# Designing a nanobody against a bacterial YcgL domain protein

The target is the YcgL domain-containing protein ENK38_02810.

Target sequence: MHCAIYRCSKRPETYLYVAISDGEADFSRLPEALLASLGRREHVMDLELTPERTLARVERDEVVKALAEQGFFLQMPPPIPEI

Starting nanobody, numbered sequentially along the chain: QVQLVESGGGLVQAGGSLRLSCAVSGRTSSILAVGWFRQAPGKEREFVATISWELGFALYADSVKGRFTISRDTAKNMVFLQMNSLKIEDTALYYCAVKLRGGSNVYISVENYNYWGQGTQVTVSS

Computed backbone of the complex, before any changes:
Amino acid sequence: MHCAIYRCSKRPETYLYVAISDGEADFSRLPEALLASLGRREHVMDLELTPERTLARVERDEVVKALAEQGFFLQMPPPIPEI
Amino acid sequence: QVQLVESGGGLVQAGGSLRLSCAVSGRTSSILAVGWFRQAPGKEREFVATISWELGFALYADSVKGRFTISRDTAKNMVFLQMNSLKIEDTALYYCAVKLRGGSNVYISVENYNYWGQGTQVTVSS
């Protein structure tokens, strides 16, 4: 699976992964409100999600599932502890 | 632990409208999304709509797009499902569910939701 990764101007700690179809990132499955909440997209890289990819195997499988099922994956920072 | 209480179900004529509410309580700091799912007799529970708690975007099942609207009130920890143009096929037990951060980031899959309410019945008659 091939995807494009973007940095988001309104949420600089969040990365947006979008499936690539026919050589282009496919935004047709993404809600407009999601794109508005993330702001301007800055392309970071394209990535091929193969079994040998250096991502943690669990994270890779989750990204593949999200791209297949909903058309995007959001890599968000962990929740901030109560303090 | 998170507790969910649905309300607003009932009997309504086809073409009518109904608004479901979901009150969310308990440990709410790690909520990623709150969603609505439904189960008709003899069918599997299916995705209806979900809303991101932090980002406010919504995803809808194709069967309800344009007719249903999900919204949230984070100050009151409430989620709402406005159901318009109801059809007989919308008859089901409707569940509110919470998805937490730290697991799968797939919003539309039943198996990825951690806490569930007991459901509220929606019955659409001709």
């Amino acid at each position: 699976m091939h995807c494009a990764i973007y940095r988001c101007s309104k949420r600089p700690e969040t990365y947006l992964y979008v499936a690539i179809s026919d050589g282009e990132a496919d935004f047709s499955r993404l809600p407009e409100a999601l794109l508005a909440s993330l702001g301007r997209r800055e392309h970071v890289m394209d990535l091929e999600l193969t079994p040998e990819r250096t991502l943690a195997r669990v994270e890779r499988d989750e990204v593949v599932k999200a791209l297949a099922e909903q058309g995007f994956f959001l890599q968000m920072p962990p929740p901030i502890p109560e303090i | 632990q998170v507790q969910l209480v649905e309300s607003g179900g009932g009997l309504v004529q086809a073409g009518g409208s109904l608004r479901l509410s979901c009150a969310v309580s308990g440990r709410t700091s790690s909520i990623l999304a709150v969603g609505w799912f439904r189960q008709a007799p003899g069918k599997e529970r299916e995705f209806v709509a979900t809303i991101s708690w932090e980002l406010g975007f919504a995803l809808y099942a194709d069967s309800v797009k344009g007719r249903f609207t999900i919204s949230r009130d984070t100050a009151k920890n409430m989620v709402f499902l406005q159901m318009n143009s109801l059809k007989i096929e919308d008859t089901a037990l409707y569940y509110c569910a919470v998805k937490l951060r730290g697991g799968s980031n797939v919003y539309i899959s039943v198996e990825n939701y951690n806490y569930w309410g007991q459901g509220t019945q929606v019955t659409v008659s001709s």

All structures and binding effects described here come from computer prediction, not from experiment.

1. The first design makes the swap V106G in CDR3, where valine packs against the target's helical residues K65 and A66. Predicted binding is essentially unchanged, and the starting nanobody remains the current lead. Glycine only grazes target Q70, but binder I108 gains packing there, which may offset the loss.

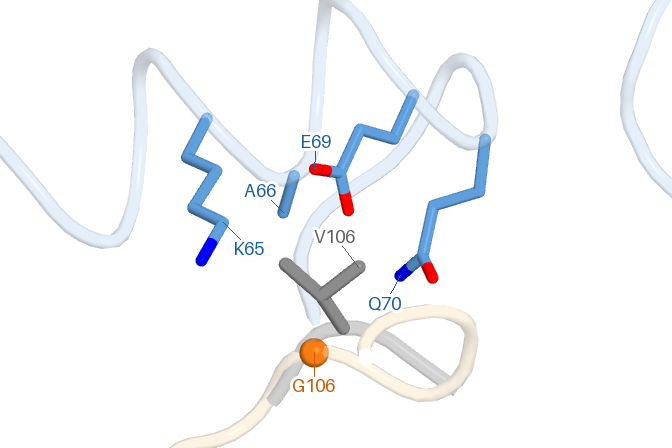
V106G near target K65, A66, E69 and Q70, with the old side chain gray, the new residue orange and the target's residues blue. Here and below, any dashes link polar atoms that lie close in one sampled model; the text counts only contacts that most of the models share.

2. L59A/S104G/N105L spans CDR2 and CDR3. L59 rests on target P31 and F72, and S104 brushes E62. N105 packs on F73 and hydrogen-bonds with E62, Q70 and the L74 backbone. The predicted effect is negative, and the design is dropped. No reliable binding arrangement emerges; lost packing or the missing asparagine amide could be responsible.

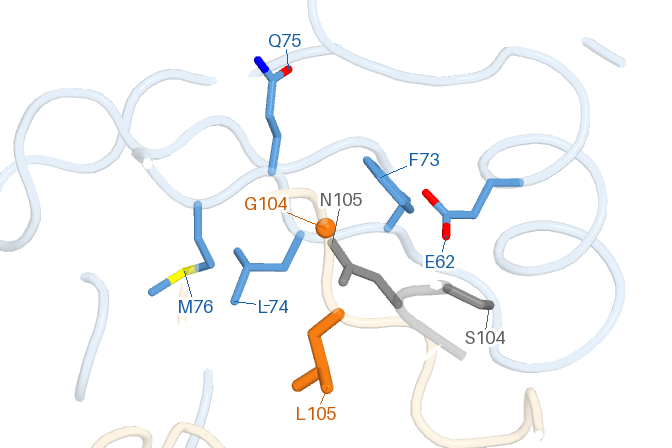
N105L and S104G beside target E62, F73, L74, Q75 and M76.

3. I108P replaces a CDR3 isoleucine that packs on target E69. The swap is predicted to strengthen binding, and this design becomes the current lead. Proline lies against target Q70 instead, and its ring may hold the loop in a shape suited to this helix.

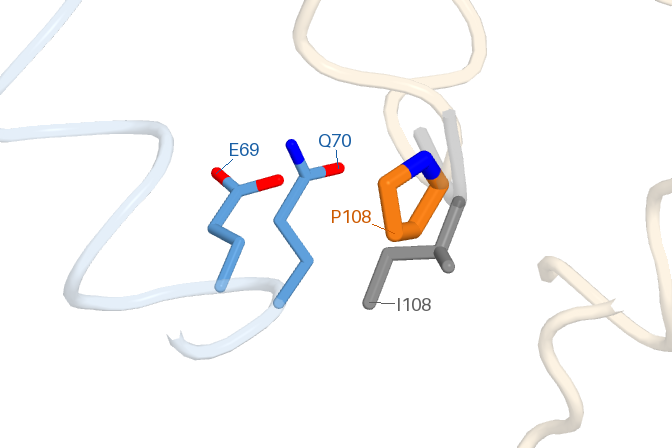
I108P beside target E69 and Q70.

4. L55I/F57M/L59V alters CDR2. L55 touches target R11, F57 covers P31, A33, L34, F72 and L74, and L59 meets P31 and F72. The combination is computed to be strongly unfavorable and is discarded. The model cannot place the binder with confidence. All the replacements are hydrophobic, so this patch probably demands particular shapes as well.

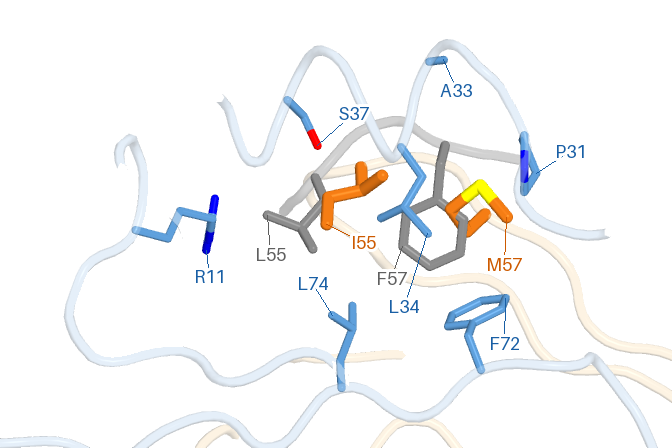
F57M and L55I among target R11, P31, A33, L34, S37, F72 and L74.

5. S29F/K99L changes CDR1 S29, which hydrogen-bonds to target E82, and CDR3 K99, which has no stable target contact. The pair is expected to enhance affinity and is carried forward. Neither new residue touches the target consistently in this model, so contacts do not explain the gain.

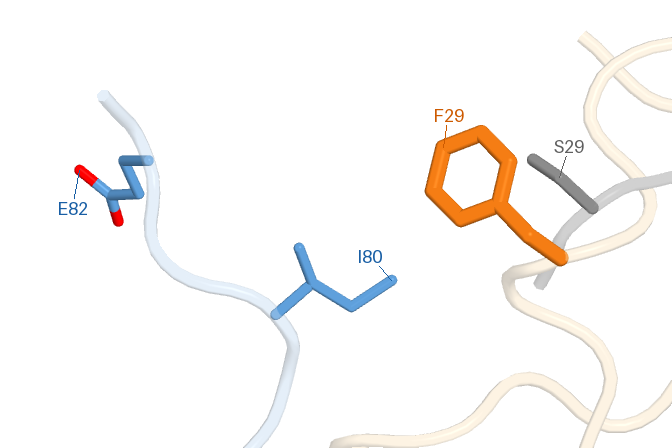
S29F near target I80 and E82.

6. F57L/R101S replaces the CDR2 ring on the target's hydrophobic patch and a CDR3 arginine that here skims target M76 and P77. The predicted effect is sharply negative, leaving design 5 as the current lead. The complex becomes uncertain. Since the arginine makes so little contact, loss of the broad aromatic surface is the likelier cause.

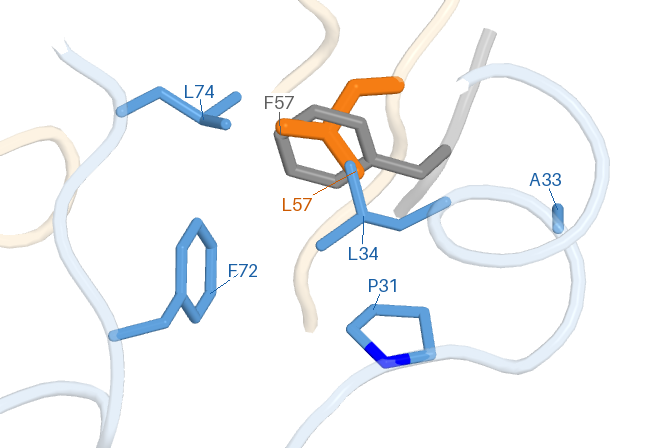
F57L against target P31, A33, L34, F72 and L74.

7. In L55M/G103K/S109V, the outgoing CDR2 leucine packs on target R11 and S37. In CDR3, G103 grazes E62 and S109 hydrogen-bonds to E69. The result is computed to be favorable and becomes the current lead. M55 additionally reaches target L74, V109 packs on K65 and E69, and K103 stays peripheral. Binder P108 gains contact with E69, while binder E111 loses its salt bridge to K65. Added packing may outweigh that loss, though no swap can be credited alone.

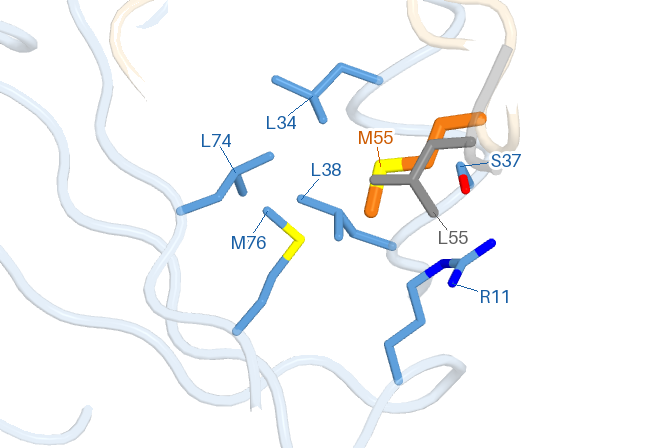
L55M amid target R11, L34, S37, L38, L74 and M76.

8. V106L enlarges the CDR3 valine, which now sits against target K65, A66 and E69. This is predicted to weaken binding and is not kept. Leucine retains K65 and A66, but both it and binder V109 lose E69. The extra bulk may shift the loop on the helix.

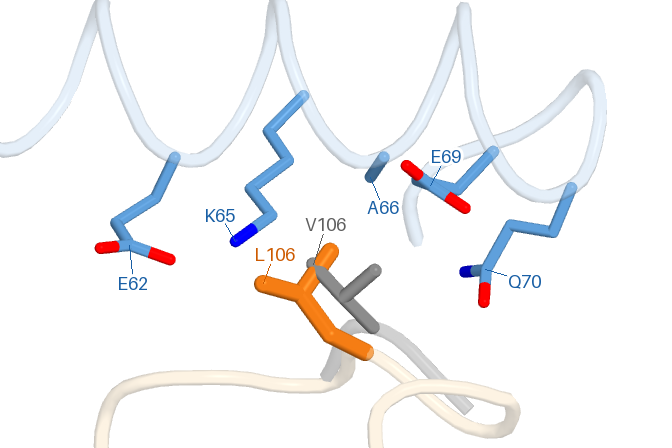
V106L beside target E62, K65, A66, E69 and Q70.

9. M55L/V109D changes the CDR2 methionine touching target R11, S37 and L74 and the CDR3 valine on K65 and E69. The pair is expected to reduce affinity, so the current lead stands. L55 falls short of L74, and binder P108 loses E69. D109 forms a salt bridge with K65 but sits near the likewise negative E69, so repulsion may compound the lost packing.

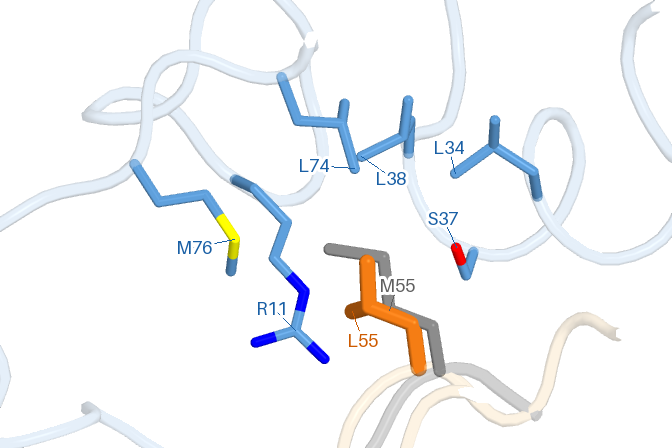
M55L amid target R11, L34, S37, L38, L74 and M76.

10. R101F/N105K/P108A lies wholly in CDR3. R101 packs on target P79, N105 engages E62, Q70, F73 and L74, and P108 contacts E69 and Q70. The design is computed to be unfavorable and is set aside. F101 and K105 both reach target M76, but the hydrogen bond to L74 disappears, and binder A108 and V109 lose their hold on the helix. Those losses plausibly dominate.

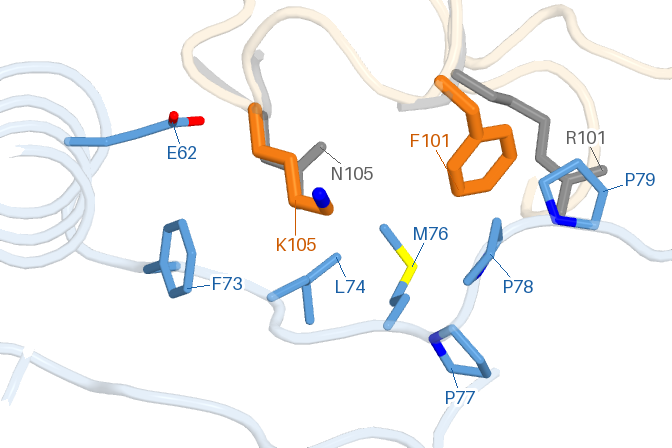
N105K and R101F near target E62, F73, L74 and M76 through P79.

11. E54A removes a CDR2 glutamate that forms a salt bridge with R11 in a target loop. Alone, it is predicted to weaken binding severely, and it is rejected. The nanobody no longer docks convincingly, suggesting that this charge pair anchors CDR2.

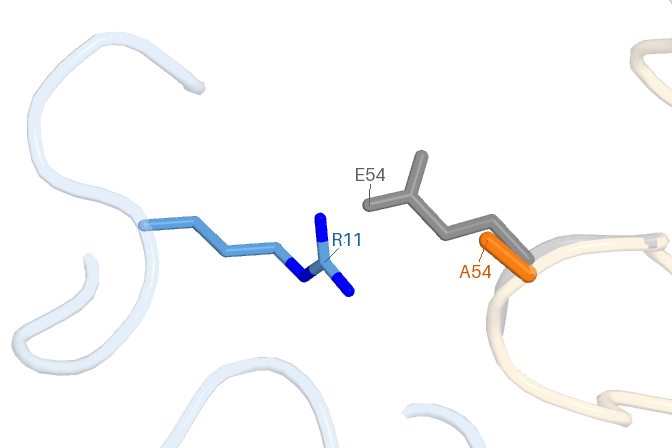
E54A, laid onto the earlier design's pose, beside target R11.

12. R27K/E54W/L59G alters CDR1 R27, salt-bridged to target E82, along with CDR2 E54, paired with R11, and L59, resting on P31 and F72. The swaps are expected to reduce affinity greatly and are not adopted. No dependable complex is modelled. Losing the acid at position 54 could suffice, so the other swaps cannot be judged separately.

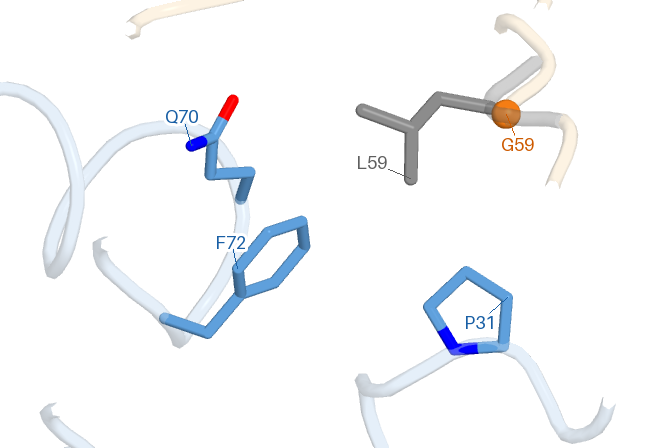
L59G near target P31, Q70 and F72.

13. E54R/Y107V/P108R changes the CDR2 partner of target R11 and two CDR3 residues: Y107, whose backbone hydrogen-bonds to Q70, and P108, on E69 and Q70. The predicted effect is strongly negative; the current lead is retained. The binder's position is unresolved. R54 would face a like charge in R11, and removing proline may also loosen CDR3.

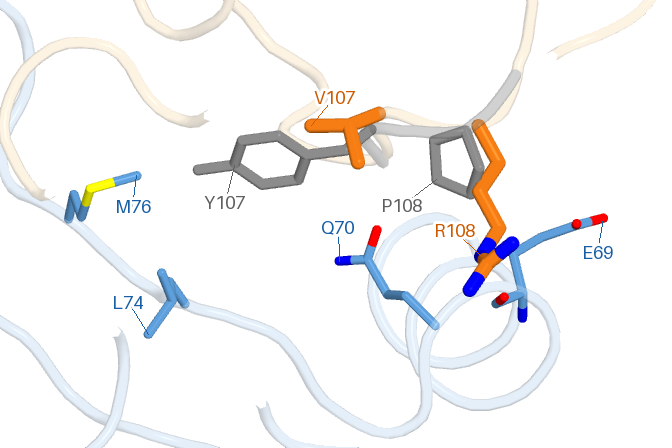
P108R and Y107V, laid onto the earlier design's pose, near target E69, Q70, L74 and M76.

14. M55N/A58Y/V109R replaces CDR2 M55, on target R11, S37 and L74, CDR2 A58, just touching P31, and CDR3 V109, on K65 and E69. This design is computed to be highly unfavorable and is abandoned. Its orientation on the target is unclear. Polar replacements may sacrifice packing at both sites, and tyrosine could crowd CDR2.

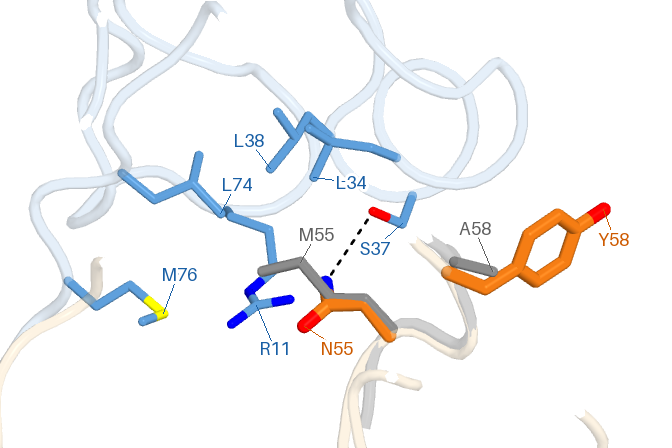
M55N and A58Y, with target R11, L34, S37, L38, L74 and M76.

15. G56Y adds a ring where a CDR2 glycine brushes target A33. The swap is expected to reduce affinity and is not retained. Tyrosine makes equally little contact, so the interface offers no explanation; the loop may need glycine's backbone freedom.

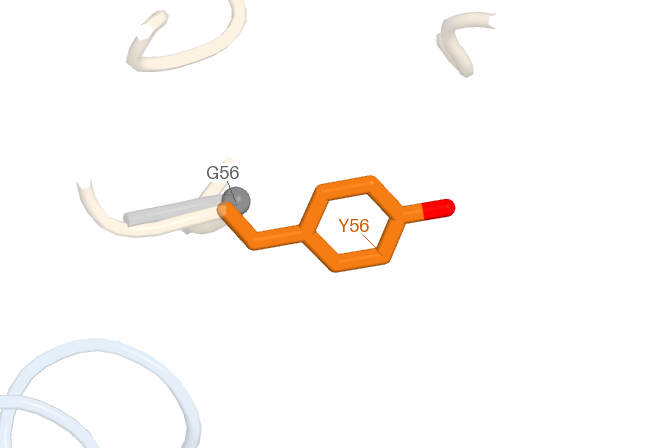
G56Y, with no target residue close enough to be drawn.

16. E54D/L59F/R101Y alters the CDR2 residues that meet target R11 and the P31/F72 patch, plus the CDR3 arginine on P79. The predicted effect is negative, and the current lead holds. Yet D54 keeps the salt bridge, F59 adds Q70, and Y101 packs along M76 through P79, hydrogen-bonding to the P77 backbone. These contacts leave the decline unexplained, though a shorter acid or larger rings could strain the fit.

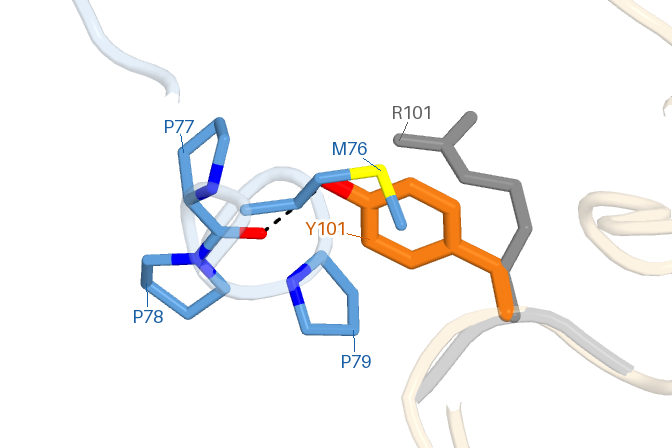
R101Y along target M76, P77, P78 and P79.

17. N105G/V106A/Y107F trims CDR3. N105 engages target E62, Q70, F73 and L74, V106 packs on K65, A66 and E69, and the Y107 backbone bonds to Q70. The swaps are predicted to weaken binding and are discarded. F107 keeps its bond and binder M55 gains target M76, but A106 loses E69 and G105 barely meets the target. Losing the asparagine's interactions probably contributes.

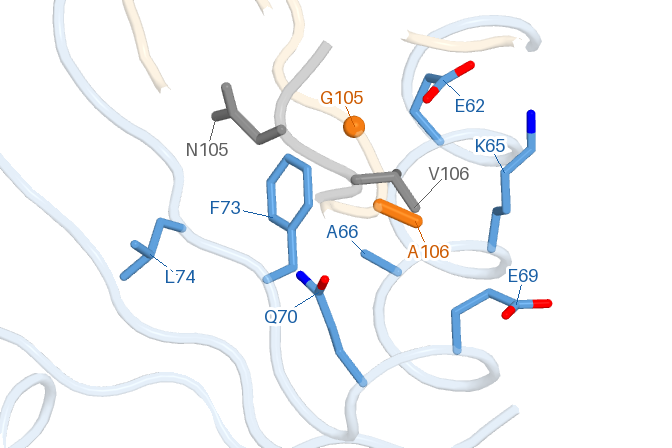
N105G and V106A near target E62, K65, A66, E69, Q70, F73 and L74.

The best overall is design 7, carrying S29F/L55M/K99L/G103K/I108P/S109V. It is predicted to bind far better than the starting nanobody, with a confidently modelled interface.

Final sequence: QVQLVESGGGLVQAGGSLRLSCAVSGRTFSILAVGWFRQAPGKEREFVATISWEMGFALYADSVKGRFTISRDTAKNMVFLQMNSLKIEDTALYYCAVLLRGKSNVYPVVENYNYWGQGTQVTVSS

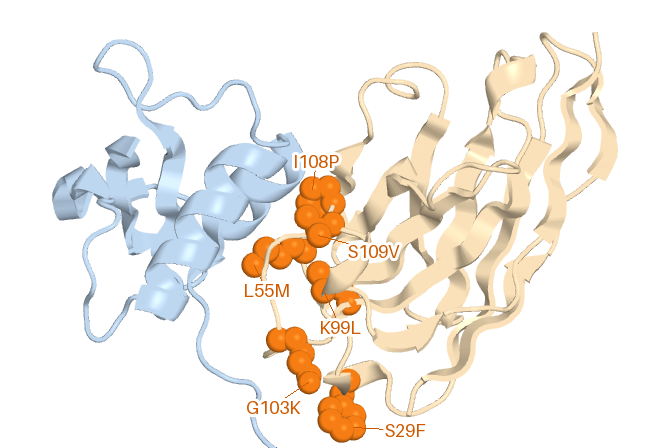
The final complex, with the target pale blue, the binder pale orange and side chains that differ from the start as orange spheres.

Against this target, the predictions favor a CDR2 with an acid at position 54 opposite target R11, the clearest single requirement. They also favor aromatic F57, flanked by M55 and L59, over the target's hydrophobic patch of P31, L34, F72 and L74, with glycine kept at 56. This preference for side-chain shapes rests mostly on combined swaps.

In CDR3, the predictions favor polar N105 for its hydrogen bond to the target's L74 backbone, and compact, nonpolar V106, P108 and V109 along the helix bearing K65, E69 and Q70. Proline at 108 is the only gain isolated by a single swap. At the edges of the final model, binder R27 and F29 meet target E82, S104 bonds to E62, and R101 rests on P79.

The predictions argue against removing or reversing the charge at binder position 54 and against extra bulk at 56 or 106. Designs that replace F57 or N105, or put a charge at 109, also fare worse, although each carries other swaps too.